Researcher: The target is an N-acetyltransferase family protein: MVEAARATVVVRDATAEDLPAVAAIYTHYVLRTTMTFNTQVRTPREWVQRFEDDVVGGPYHLKVAERDGAVAGYVESLRFRPKPAYDRSVELSVYVAPDATGGGLGSALYGAMLTTLEADDRFHRAYAIIALPNDTSVVFHERWGFVHRGTLSEAGHKFGRYLDVAYYERAL

The starting minibinder is: GKDDDGLKVVLDIEIEMTIWKKGKWRDVTTRVEVTQEPGKPVKVKVTTTLEGKEATVELPKFDLVAIFKAAIAQIQILLN

Predicted complex (target, then binder):
């Protein structure tokens, strides 16, 4: 008789073989939510090029969470702004497959990414840029030590409506 | 579970990272094991391995923010 079930989660750096699963997760959020301001599905070629430029050839990270042998979420670090004086700042975003939310995968991914970035001597500040309303994301980021720095009124436009955008900041 | 089954692993999280520090990539693994004796609160063990060295701490509850604060501190210790 089994009194408790063991659950296993692996968080690891992504390889190019993970990109189709990452793309599938992100595409859901592009098409169905305001959690990303991207409005067009990113092609497989675009995913490979970003991975090669930013992760393989650059200082940024893409990490995946596996549960039961399947990729169920990812976290990425991104260039904060294109001007070189911003290069020691980093933007973070995390996405969990819609059928896998609520199980702590986002926290495991964010914990792994923040651990990686705090050890990385190239980065100084992390940012999360959150389309509002999104109380779940706000509470999540505050729990991970991010602090609200400002809200831009109606800076985004998606699905025929304007959206406020909040900037959250964490020291590294 | 049954009181006579002993200690059970309830959750196992393995985190494999490559970090950039002082001009080189370093492989780090952090493992979080949650165990429970029947009738008692869960115990959390956080073990970080870096370049053949290891640090371990036990925490009183499952809290991923606290767990990753511990992992960051372990990395700092192992880098010194």
């Amino acid at each position: 008789m089994v009194e408790a079930a063991r659950a296993t989660v692996v968080v690891r750096d992504a390889t190019a073989e993970d990109l189709p699963a990452v793309a599938a997760i992100y595409t859901h959020y592009v098409l169905r939510t305001t959690m990303t301001f991207n409005t067009q599905v990113r092609t497989p070629r675009e995913w490979v090029q970003r991975f090669e430029d930013d992760v393989v050839g650059g200082p940024y990270h893409l990490k995946v969470a596996e549960r039961d042998g399947a990729v169920a979420g990812y976290v990425e670090s991104l260039r904060f702004r294109p001007k070189p004086a911003y290069d020691r700042s980093v933007e973070l975003s995390v996405y969990v497959a819609p059928d896998a939310t609520g199980g702590g995968l986002g926290s495991a991914l964010y914990g792994a990414m923040l651990t990686t970035l705090e050890a990385d001597d190239r980065f100084h500040r992390a940012y999360a840029i959150i389309a509002l309303p999104n109380d779940t994301s706000v509470v999540f980021h505050e729990r991970w030590g991010f602090v609200h720095r400002g809200t831009l009124s109606e800076a985004g436009h998606k699905f025929g409506r304007y959206l406020d955008v909040a900037y959250y900041e964490r020291a590294l | 579970g049954k009181d006579d089954d002993g200690l059970k692993v309830v959750l196992d999280i393995e985190i494999e990272m490559t970090i950039w520090k002082k001009g080189k990539w370093r492989d780090v693994t952090t493992r979080v094991e949650v165990t429970q004796e029947p009738g008692k609160p869960v115990k959390v063990k956080v073990t970080t391995t870096l370049e053949g060295k290891e640090a371990t701490v036990e925490l009183p509850k499952f809290d991923l923010v606290a767990i990753f604060k511990a992992a960051i501190a372990q990395i700092q210790i192992l880098l010194n």

Modeller: All structures and binding effects here are computed, not measured.

Researcher: Binder I15, in the first strand, rests against target V11 and A112. Any binding benefit from I15W?

Modeller: None, it's a predicted liability. Tryptophan adds target G111 and T115 and a hydrogen bond to the A108 backbone, but binder F68 shifts and binder V10 loses its backbone pairing. The large ring probably crowds the interface.

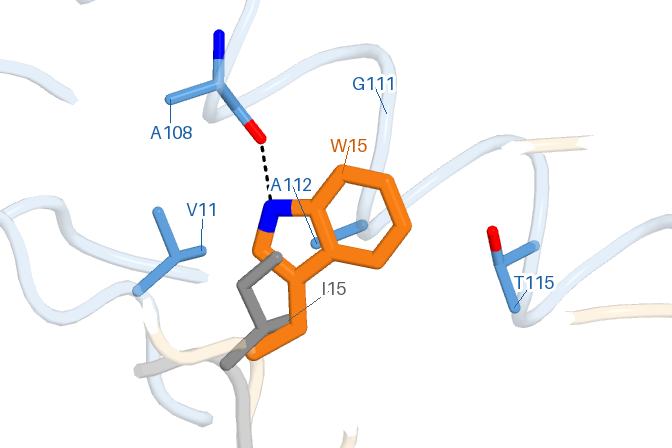
I15W beside target V11, A108 and A112, with the old side chain gray, the new one orange and target residues blue. Only one of the repeated predictions is pictured each time, with dashes for its possible hydrogen bonds; a bond that most other predictions lack is treated as absent in the text.

Researcher: In that strand, E14 pairs with the backbone of target V9 and V11, and K21 touches target D121. Should E14N+K21M bind worse than the starting template?

Modeller: Yes, it's predicted to. The pairing survives, but M21 moves to target A119 and binder K22 loses its bond to target D121. That loss may matter, though neither substitution is isolated.

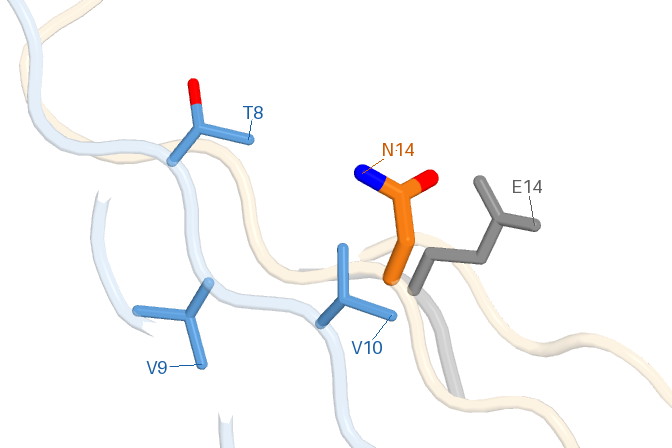
E14N beside target T8, V9 and V10.

Researcher: Binder F68, on the helix, contacts target A108, G111, A112 and W144. Does E14Q+F68Y gain or lose affinity?

Modeller: It loses predicted affinity. Q14 keeps the pairing, while Y68 leaves target A108 and A112 and hydrogen-bonds to E118 and R170. Those bonds may not repay the lost packing, or Q14 may be responsible.

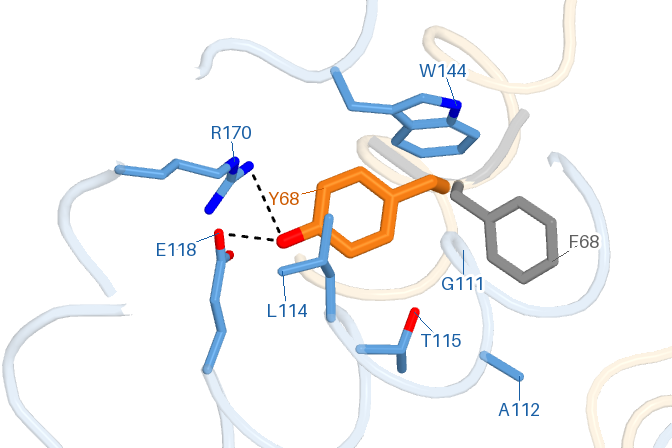
F68Y among target T115, E118, W144 and R170.

Researcher: Binder E16 pairs with target V11 and touches R12; the backbone of binder loop residue K22 bonds to target D121. What does E16V+K22Q do to affinity?

Modeller: Lowers it, in the model. The contacts persist and don't explain why. Losing charges complementary to target R12 and D121 is one possibility.

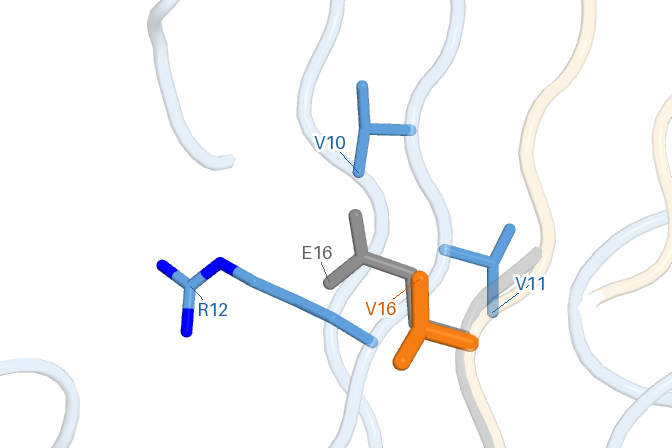
E16V beside target V10, V11 and R12.

Researcher: The binder's terminal G1 has no lasting target contact. Any benefit from G1R?

Modeller: No predicted benefit, no harm. Arginine finds no steady partner either.

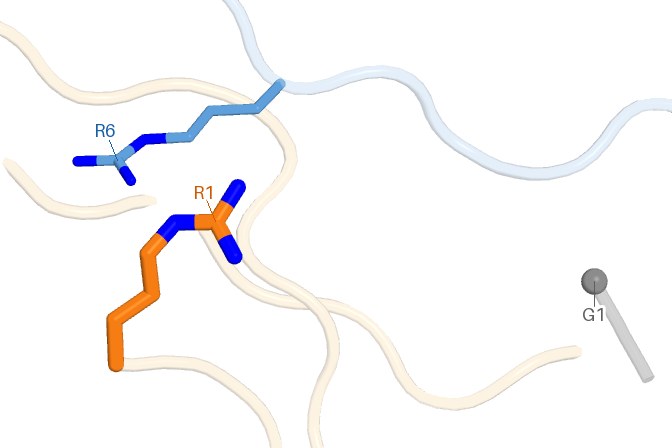
G1R near target R6, with the old binder overlaid on the new pose.

Researcher: Binder K2 is similarly unengaged, while E14 pairs through its backbone. Should K2R+E14D bind worse?

Modeller: No, it's expected to match the template. R2 stays free, and the shorter acid preserves both charge and pairing.

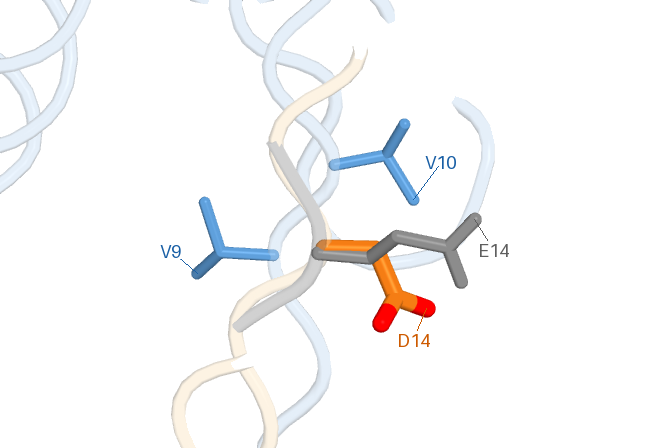
E14D beside target V9 and V10.

Researcher: Back to binder F68, against target A108, G111, A112 and W144. Does F68H gain or lose affinity?

Modeller: It gains predicted affinity and becomes the template. Histidine lies against target L114, T115 and W144 and hydrogen-bonds to T115, E118 and R170. Binder K21 also gains a salt bridge to target D121. Tyrosine reached two of those hydrogen-bond partners, so the smaller ring and the bond to target T115 may be what suits this partly polar patch.

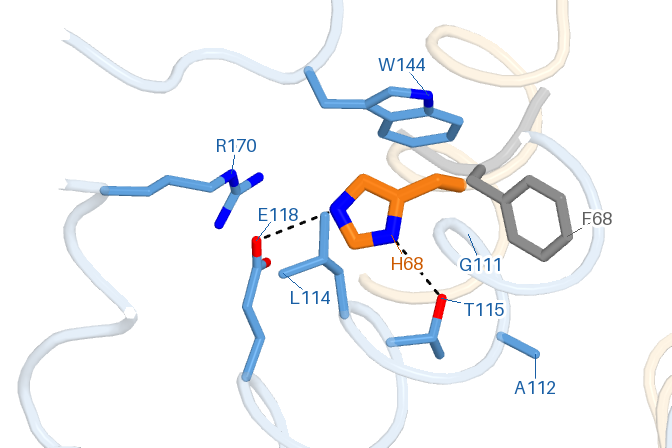
F68H among target L114, T115, E118, W144 and R170.

Researcher: Binder loop residue K8 has no stable partner on the target. Tell me what K8V does to affinity.

Modeller: Leaves it about unchanged, as computed. Valine is equally unengaged, and the template stays.

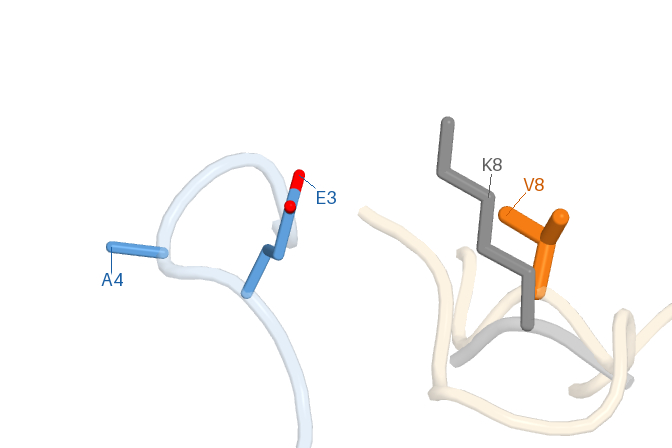
K8V near target E3 and A4.

Researcher: Binder E14 pairs with target V9 and V11, and helix residue A71 grazes target T115. Any benefit from E14L+A71Q?

Modeller: Yes, a predicted benefit, and both carry forward. Q71 packs against target T115 and hydrogen-bonds to it, L14 keeps the pairing, and binder E16 extends it to target D13. Glutamine's reach plausibly helps, but the credit can't be divided.

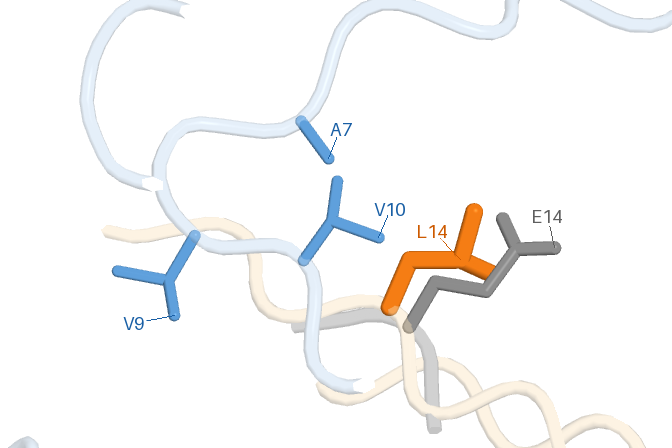
E14L beside target A7, V9 and V10.

Researcher: Binder loop residue L11 now touches target T8, and helix residue I72 touches target T115 and E118. Should L11P+I72A bind worse?

Modeller: No, it's predicted to bind better, making this mutant the template. P11 meets target V9, A72 only brushes its former partners, and binder L14, L64 and H68 gain packing. Proline may steady the strand's entrance, or alanine may let the helix settle.

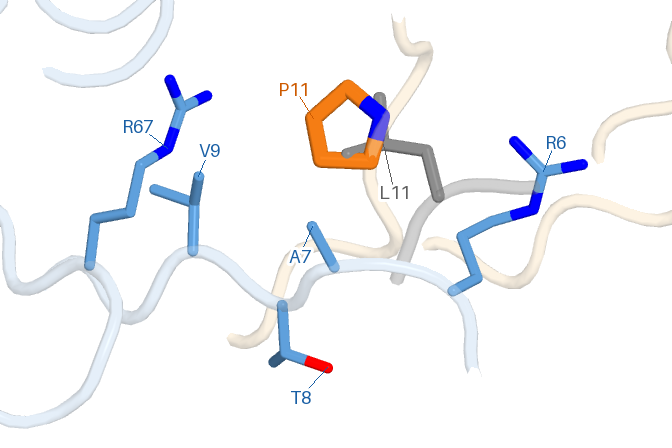
L11P near target A7, T8 and V9.

Researcher: The backbone of binder V10 bonds to target R6. Does V10I gain or lose affinity?

Modeller: Neither; predicted affinity is conserved. I10 only skims target R6, suggesting that bond matters little.

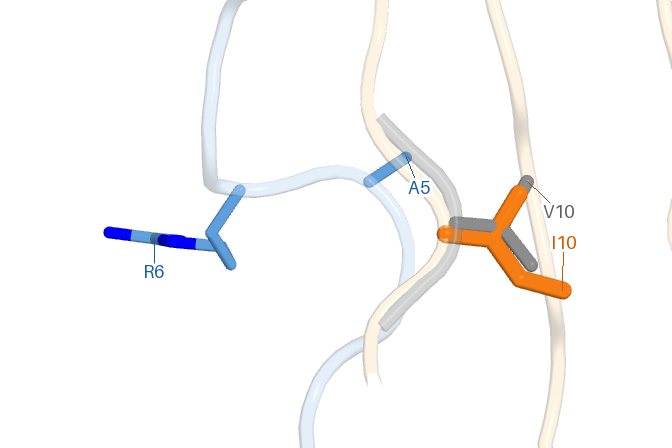
V10I beside target A5 and R6.

Researcher: Binder P11 touches target V9, and strand residue W20 lies against target D120 and R122. What does P11L+W20R do to affinity?

Modeller: Leaves it much the same in the prediction. L11 returns to target T8. R20 keeps both partners and adds a backbone bond to target D120, perhaps offset by repulsion from R122.

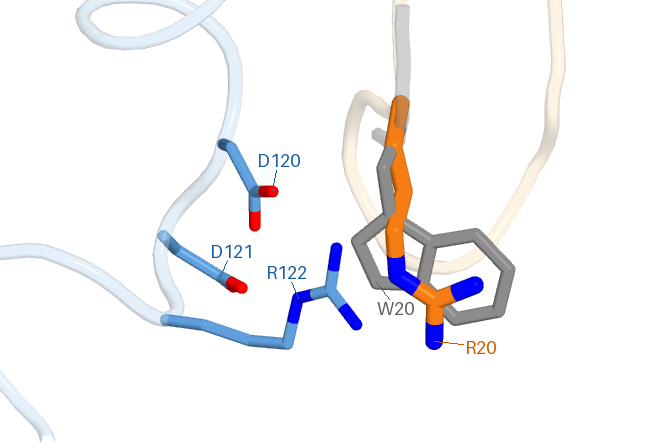
W20R beside target D120, D121 and R122.

Researcher: Binder V10 bonds to target R6, while helix residue I77 makes no steady contact. Any benefit from V10I+I77K?

Modeller: Neither benefit nor harm is predicted. The backbone bond survives here, and K77 stays off the interface.

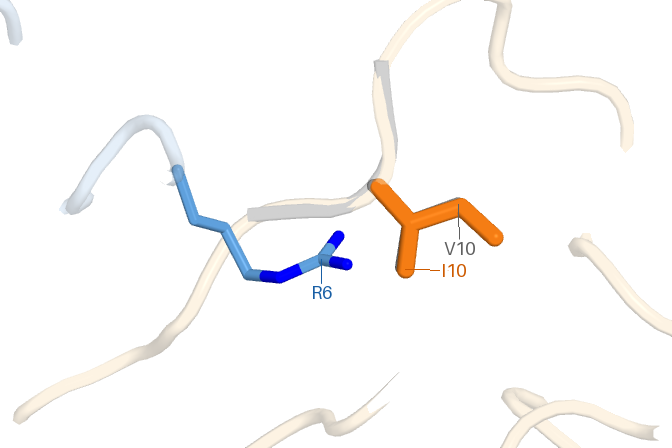
V10I beside target R6.

Researcher: Binder loop residue V9 grazes target A7. Should V9Q bind worse?

Modeller: No, about the same, by prediction. Glutamine merely brushes target R6, so this position seems peripheral.

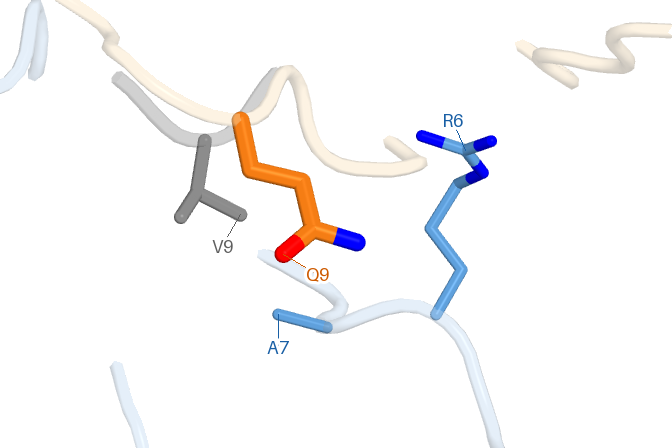
V9Q near target R6 and A7.

Researcher: Binder V10 bonds to target R6, and binder A72 scarcely reaches target T115 and E118. Does V10I+A72R gain or lose affinity?

Modeller: Neither, as modelled. I10 keeps the bond. R72 forms a salt bridge with target E118 but approaches R170, whose like charge may cancel the gain.

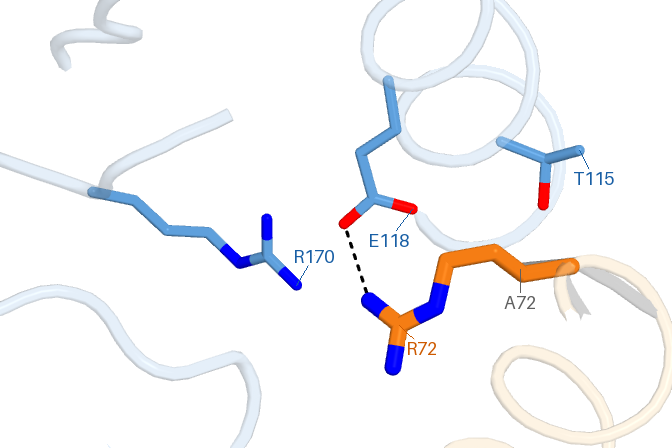
A72R near target T115, E118 and R170.

Researcher: Binder strand residue I19 touches target A119. Binder H68 hydrogen-bonds to target T115, E118 and the G111 backbone. What does I19T+H68Y do to affinity?

Modeller: Lowers it sharply in the prediction. T19 adds a bond to the target T116 backbone, while Y68 trades histidine's bonds for one to the target A108 backbone. Tyrosine probably fits this site poorly, although it is paired with another substitution both here and earlier.

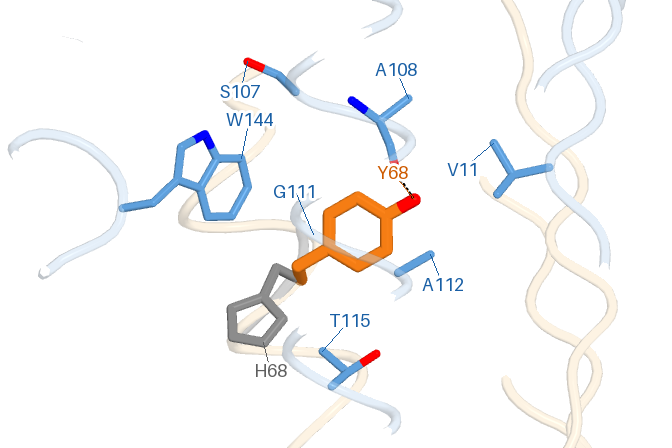
H68Y among target A108, G111, T115 and W144.

Researcher: Binder G1 is free, and loop residue L7 touches target G103. Any benefit from G1R+L7A?

Modeller: No computed benefit, no harm. A7 loses that contact, R1 nears the like-charged target R6, and binder D12 gains a salt bridge to that arginine. The leucine contact appears dispensable.

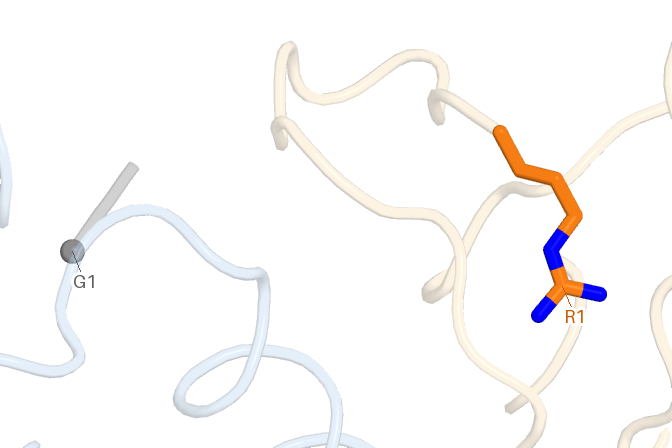
G1R, with the old binder overlaid on the new pose and no target residue close enough to draw.

Researcher: Which design is best overall?

Modeller: The one carrying L11P+E14L+F68H+A71Q+I72A, predicted to bind far better than the start, with a confidently modelled interface: GKDDDGLKVVPDILIEMTIWKKGKWRDVTTRVEVTQEPGKPVKVKVTTTLEGKEATVELPKFDLVAIHKAQAAQIQILLN

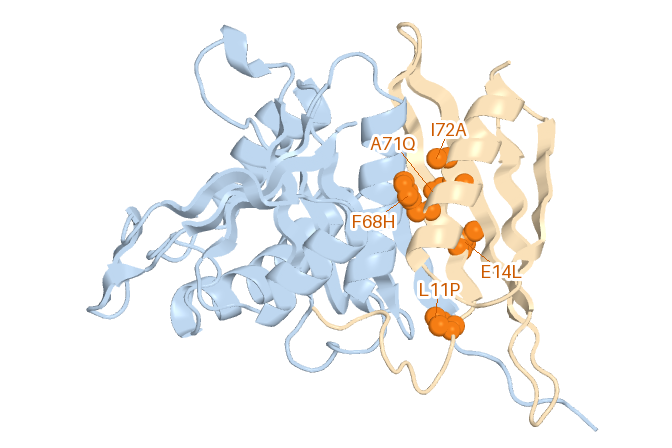
The final complex, with the target pale blue, the binder pale orange and the changed side chains as orange spheres.

Researcher: What does this target want from a binder?

Modeller: The predictions favor a paired strand alongside a closely fitted helix. Binder positions 12, 14 and 16 pair through their backbones with target A7, V9, V11 and D13. Leucine at binder 14 can cover target V10, while hydrophobic binder M17 and I19 meet target A112, T115 and A119.

On the helix, nonpolar L64 and V65 pack around target S107 and W144. The clearest preference is histidine at binder 68, a compact ring that hydrogen-bonds to target T115 and E118. Binder Q71 with L14, and P11 with A72, are favored as pairs.

The predictions argue against tryptophan at binder 15 and, less directly, tyrosine at 68 or removing the charges at 16, 21 and 22. They show little to gain from changing the binder's N-terminal loop, or from placing arginine where a target arginine flanks the acid it would meet.